Researcher: The target is a phage gp6-like head-tail connector protein from Bacillota.

Target sequence: MTDLVKVKKDFITLSSLSEEEAGKYESLIYMETEYINSLLKNDGDENKNTVVFLCAARAYYQYVLTNQSEGITSFKAGDVSYSIDTSSNLENAKAICNFAFEQCTSLIKDKGFAFEAV

Starting nanobody sequence: QVQLQESGGGLVQPGGSLRLSCAASGLTSSIILMSWYRQAPGKERELVATTLSVYGPTQYADSVKGRFTISRDNAKNTVSLQMNSLKPEDTAVYYCNLLAAEGGRLRNYWGQGTQVTVSS

A model of the two together, with the target as the first chain:
Amino acid sequence: MTDLVKVKKDFITLSSLSEEEAGKYESLIYMETEYINSLLKNDGDENKNTVVFLCAARAYYQYVLTNQSEGITSFKAGDVSYSIDTSSNLENAKAICNFAFEQCTSLIKDKGFAFEAV
Amino acid sequence: QVQLQESGGGLVQPGGSLRLSCAASGLTSSIILMSWYRQAPGKERELVATTLSVYGPTQYADSVKGRFTISRDNAKNTVSLQMNSLKPEDTAVYYCNLLAAEGGRLRNYWGQGTQVTVSS
Repeated sequence: MTDLVKVKKDFITLSSLSEEEAGKYESLIYMETEYINSLLKNDGDENKNTVVFLCAARAYYQYVLTNQSEGITSFKAGDVSYSIDTSSNLENAKAICNFAFEQCTSLIKDKGFAFEAV
Repeated sequence: QVQLQESGGGLVQPGGSLRLSCAASGLTSSIILMSWYRQAPGKERELVATTLSVYGPTQYADSVKGRFTISRDNAKNTVSLQMNSLKPEDTAVYYCNLLAAEGGRLRNYWGQGTQVTVSS
């Protein structure tokens, strides 16, 4: 069973949220952790630091997408042109996911299913 | 305000060694990734090495693997690149990059660069 306390700690590090604010995202953290666990070759690997960090990085990426979506809603009544400069934060969050996934490639199932860090 | 200061560049003969260092000051945020990039004249900037600040994982470009070693000192907010068995192809401006978490966002910080020249 994955140590969700460690995953949440890494999520806090990535987000710089307070523990109270990060608590609002425990369901997101749990869902991403369950997804990654379903991809692991062997039981017990779910507690390796690289796997824990991957779970947190994916949860953080979803957190960033949620904030980006909320910003976009402010323009729903107008033209569909996006003026929000979110490329650096979203791209950086994706880069962390890709780095984290590359540390885990030997641990992930290779049944013709290609794992993509979002 | 965050400032990155690179040092350790210079002129060296093929087969020689250099150690680059990057010290960060003014940080109020958590460093996530520390990286070295390089850019040779007329070429695109390329990733050389990356390390995760909280654990130990590292990643290297294939062209430097086995010759270069990235290391970090969290107490001093310093990242270093030990460059051994240098080749003329390693000639470039080397840049320090920090990816830091600040108020729910990730931000890149770049140094000014330090020149490494490998020539016979």

Modeller: Every structure and binding outcome here is a prediction from a modelled complex, not a measurement.

Researcher: Numbering sequentially along each chain, what does L52Q in the nanobody's CDR2 do?

Modeller: The modelled interaction gets stronger. Glutamine rests against the target's F53 and F99, as leucine does. Elsewhere, the binder's I32 loses contact with target T13, and its A101 and G104 lose backbone hydrogen bonds to S16 and S15, so the contacts don't explain the gain. This becomes the best design so far, and Q52 carries forward.

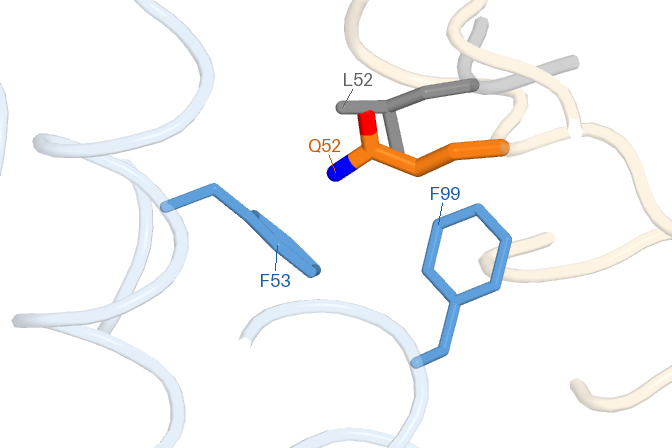
L52Q beside target F53 and F99, with the old side chain gray, the new one orange and target residues blue. In every panel, a dashed line is a polar contact in that particular model; some don't hold up in repeat predictions, and the text doesn't count them.

Researcher: What about S30R in CDR1?

Modeller: It is predicted to be very damaging. Serine only grazes the target's T13, and with arginine the binder has no reliable placement. A long, charged side chain may be hard to accommodate at this edge, so S30 stays.

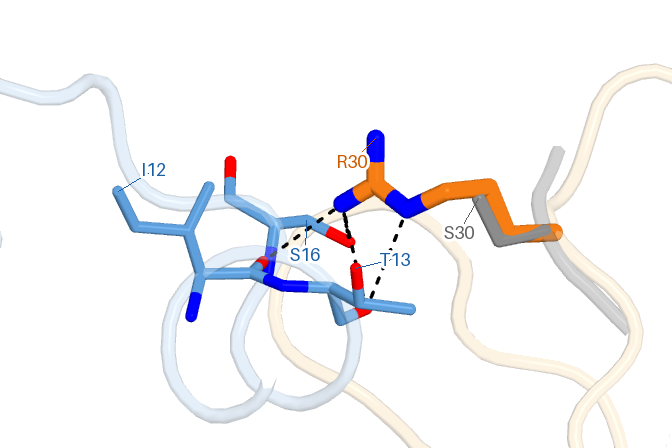
S30R with target I12, T13 and S16.

Researcher: And N108T in CDR3?

Modeller: That design is predicted to bind far more weakly. Asparagine hydrogen-bonds to the target's S87 and N92, whereas the threonine variant has no dependable binding mode. Threonine is also polar, but it is shorter and branched, and probably cannot reproduce the amide's bonds.

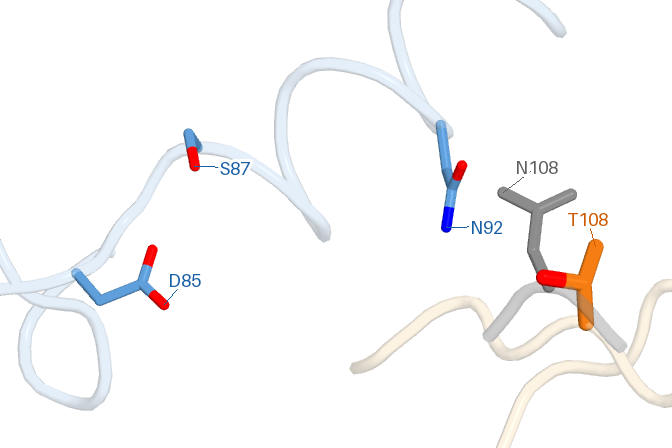
N108T with target D85, S87 and N92.

Researcher: How does R107G, next door, fare?

Modeller: The modelled interaction gets much weaker, and the binder's position becomes uncertain. Arginine only brushes the target's N92, so lost contact explains little. Glycine may make CDR3 too flexible to hold its neighbours in place.

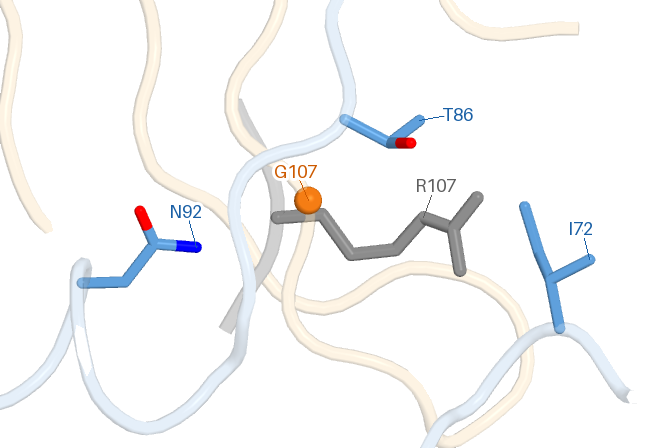
R107G laid onto the earlier design's pose, with target I72, T86 and N92.

Researcher: What happens with Y55L in CDR2?

Modeller: It is predicted to be strongly deleterious. Tyrosine hydrogen-bonds to the target's D10 and lies against D10, N49 and F53. With leucine, no trustworthy complex emerges. It keeps some hydrophobic bulk but has neither the hydroxyl nor the aromatic ring, and either could matter.

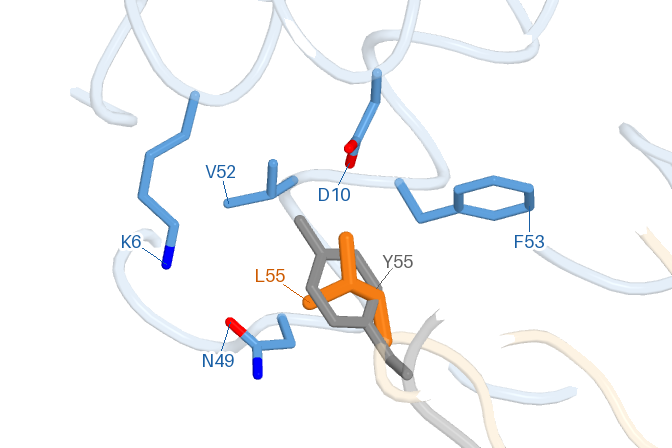
Y55L laid onto the earlier design's pose, with target D10, N49 and F53.

Researcher: And Y55V?

Modeller: This is also expected to be a far weaker binder, again with no settled placement. Valine is shorter still, so it presumably cannot span the target's D10, N49 and F53, and its side chain offers no hydrogen bond. Y55 stays.

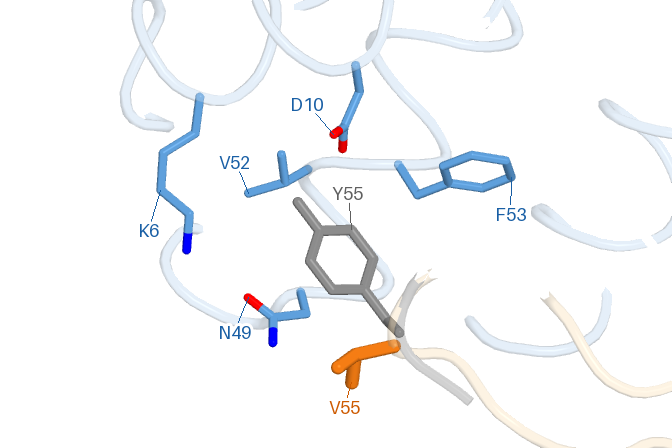
Y55V laid onto the earlier design's pose, with target D10, N49 and F53.

Researcher: What does A101L do in CDR3?

Modeller: Predicted binding falls sharply. Alanine sits in light contact with the target's T13, L14 and S16, and the leucine variant cannot be placed with confidence. Light contact need not mean spare room: a larger side chain may crowd this stretch.

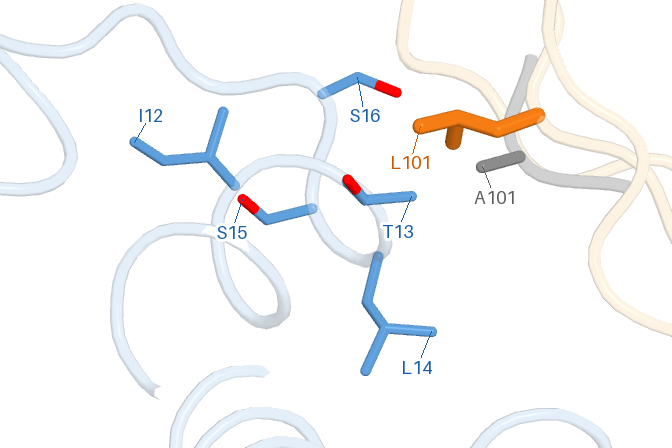
A101L laid onto the earlier design's pose, with target T13, L14 and S16.

Researcher: How about R105E in the same loop?

Modeller: The mutation is predicted to be highly damaging. Arginine rests against the target's G71, while glutamate leaves the binding mode unresolved. It reverses the charge and shortens the side chain, but with no salt bridge seen for arginine, charge is only a possible cause.

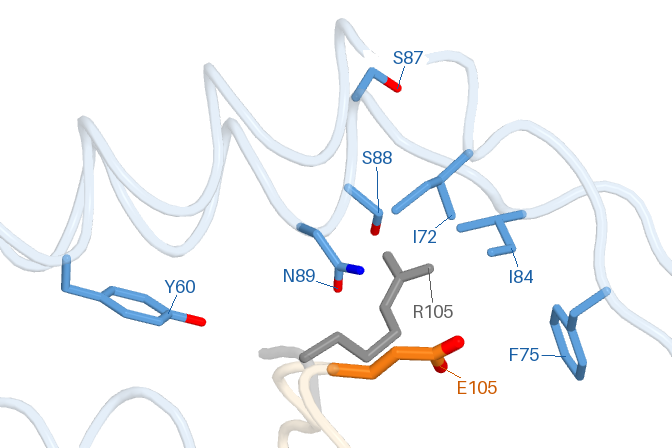
R105E with target Y60, I72, S87 and N89.

Researcher: And G104A beside it?

Modeller: The design is predicted to bind much more weakly, and its placement is unreliable. Glycine just skims the target's S15 and S16. It can adopt backbone angles that are unfavourable for alanine, so the added methyl may distort the loop or crowd the target. The best design so far still carries only L52Q.

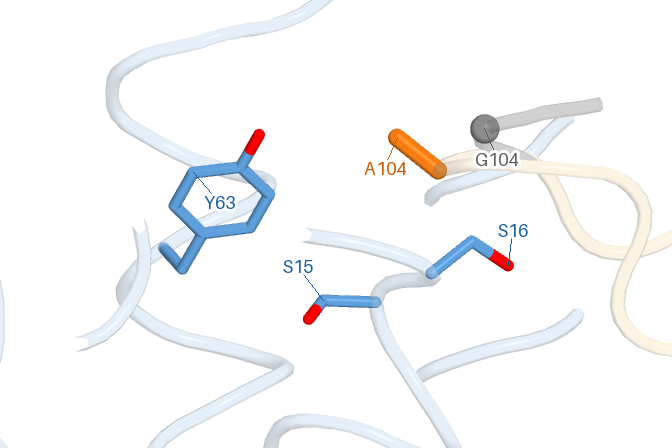
G104A laid onto the earlier design's pose, with target S15, S16 and Y63.

Researcher: What does P57F do in CDR2?

Modeller: It is predicted to be beneficial. Proline contacts the target's T50, F99 and Q103; phenylalanine keeps these and also reaches N49 and F53. The larger ring probably covers this partly aromatic surface better. The binder's Y55 also gains contact with target K6, although L33 loses contact with I96 and T58 loses its backbone hydrogen bond to Q103. L52Q+P57F becomes the best design so far.

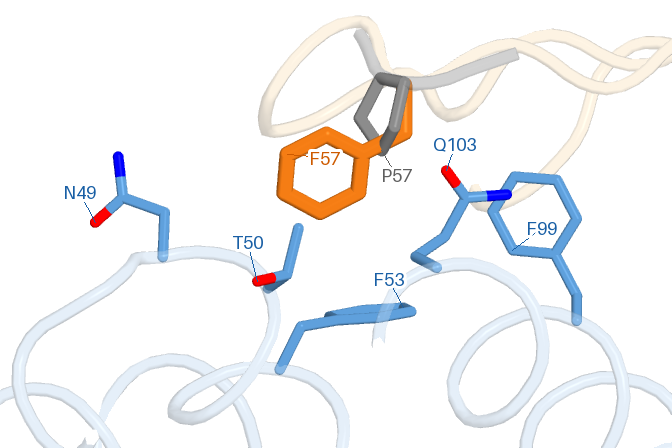
P57F with target N49, T50, F53, F99 and Q103.

Researcher: What about L106Y in CDR3?

Modeller: The modelled interaction gets far weaker. Leucine nestles among the target's Y60, N92, A93 and I96, while its backbone hydrogen-bonds to N89 and N92. Tyrosine yields no convincing arrangement. Its longer, rigid side chain may not fit, which could dislodge the backbone bonds too.

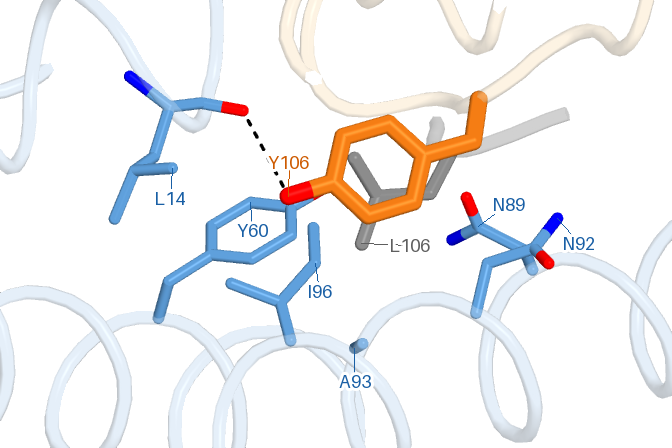
L106Y with target Y60, N89, N92, A93 and I96.

Researcher: And V54W in CDR2?

Modeller: This is expected to be a much stronger binder. Valine scarcely reaches the target's D10, but tryptophan hydrogen-bonds to it and lies against D10, T13 and F53. The indole offers a broad ring and an NH donor, which plausibly suits an acidic residue beside an aromatic one. The binder's Y55 gives up its contact with target K6. L52Q+V54W+P57F is now the best design so far.

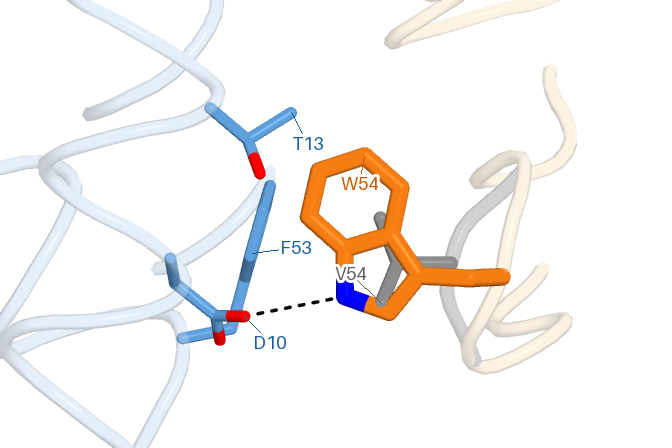
V54W with target D10, T13 and F53.

Researcher: How does L33S in CDR1 fare?

Modeller: It is predicted to be severely deleterious. Leucine leans on the target's F99, and with serine the binder's position is in doubt. A small polar side chain likely leaves that hydrophobic ring poorly covered.

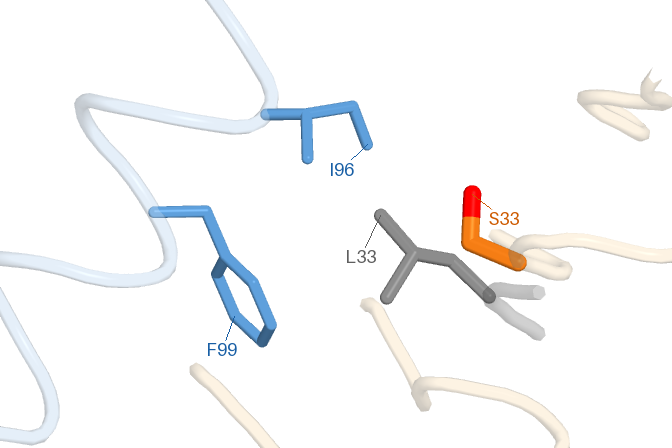
L33S with target I96 and F99.

Researcher: What does Y55V do now that W54 and F57 are present?

Modeller: Again the design is predicted to bind far more weakly. This time it has a defined placement, in which valine keeps contact with the target's N49 but loses F53 and D10, hydrogen bond included. The binder's I32 also loses contact with target I96. W54 apparently cannot stand in for Y55, even though both bond to D10.

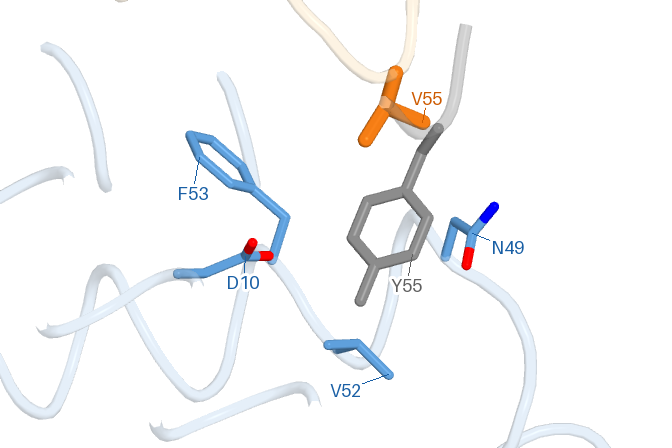
Y55V with target D10, N49, V52 and F53.

Researcher: And R107N in CDR3?

Modeller: It is predicted to be neutral. Asparagine, like arginine, only brushes the target's N92. Set beside R107G in the earlier background, this suggests that the positive charge is dispensable and that glycine's flexibility is the likelier problem. With no clear gain, R107 stays.

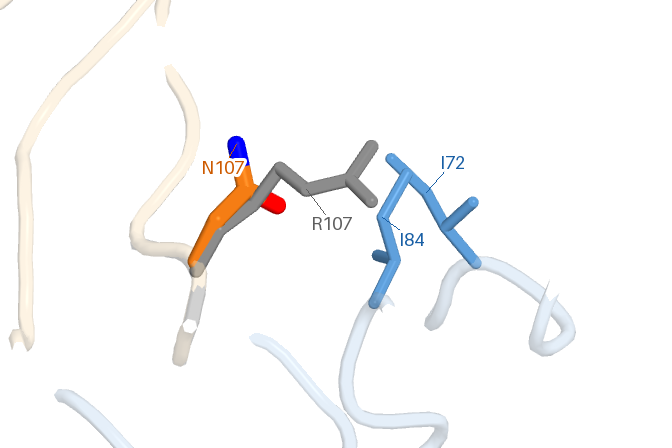
R107N with the old binder laid onto the new pose, beside target I72 and I84.

Researcher: What about Q59L in CDR2?

Modeller: The mutation is predicted to be tolerated, leaving the interaction about the same. Both side chains lie against the target's F99 and E102, so the contact seems not to need glutamine's amide. Q59 is kept.

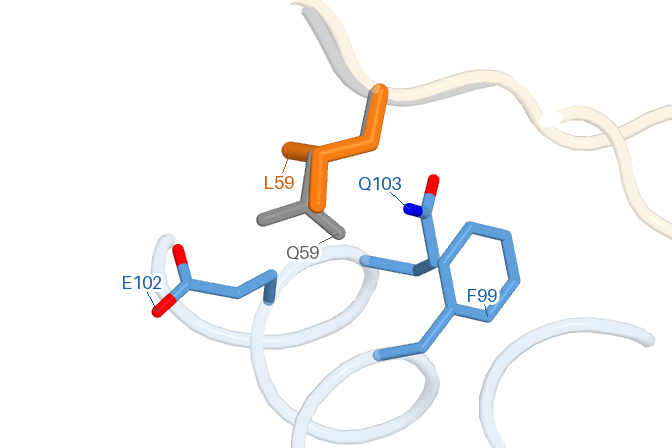
Q59L with target F99, E102 and Q103.

Researcher: And T50W in the binder's CDR2?

Modeller: The modelled interaction gets weaker. Threonine already contacts the target's F99, and tryptophan reaches nothing new. The contacts don't explain the loss, though the bulky ring may crowd other binder residues around F99. The binder keeps T50.

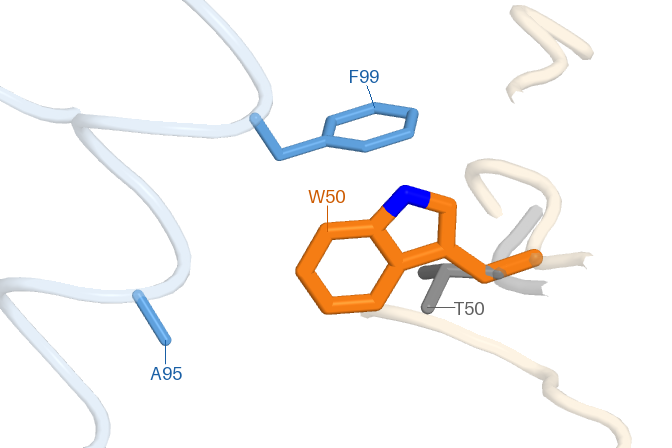
Binder T50W with target A95 and F99.

Researcher: Which design is best overall?

Modeller: L52Q+V54W+P57F, with all its mutations in CDR2. It is predicted to bind far more tightly than the starting nanobody, and its interface is modelled with confidence.

Final sequence: QVQLQESGGGLVQPGGSLRLSCAASGLTSSIILMSWYRQAPGKERELVATTQSWYGFTQYADSVKGRFTISRDNAKNTVSLQMNSLKPEDTAVYYCNLLAAEGGRLRNYWGQGTQVTVSS

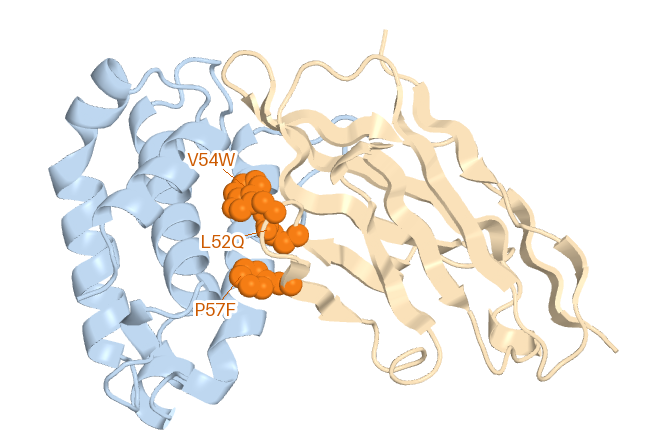
The whole final complex, with the target pale blue, the binder pale orange and side chains that differ from the start as orange spheres.

Researcher: What does this target want from a binder?

Modeller: The predictions favor aromatic side chains in CDR2 over the target's helical surface. Binder W54 and Y55 each pair a ring against target F53 with a hydrogen bond to D10, while F57 spans F53 and F99. The target's F99 is also covered by binder L33, T50, Q52 and Q59. There the predictions favor leucine over serine at 33, threonine over tryptophan at 50 and glutamine over leucine at 52, while 59 accepts glutamine or leucine.

In CDR3 they favor the existing fit: binder L106 among target Y60, N92, A93 and I96, and the N108 amide bonded to S87 and N92. Binder I32 and L99 also contact target I96, though neither is varied here.

The changes to avoid, by these predictions, are leucine or valine at binder position 55, added bulk at 30, 50, 101, 104 or 106, glutamate at 105, threonine at 108, and glycine at 107, where asparagine is tolerated. Larger rings are favored where they reach additional target surface, as at 54 and 57.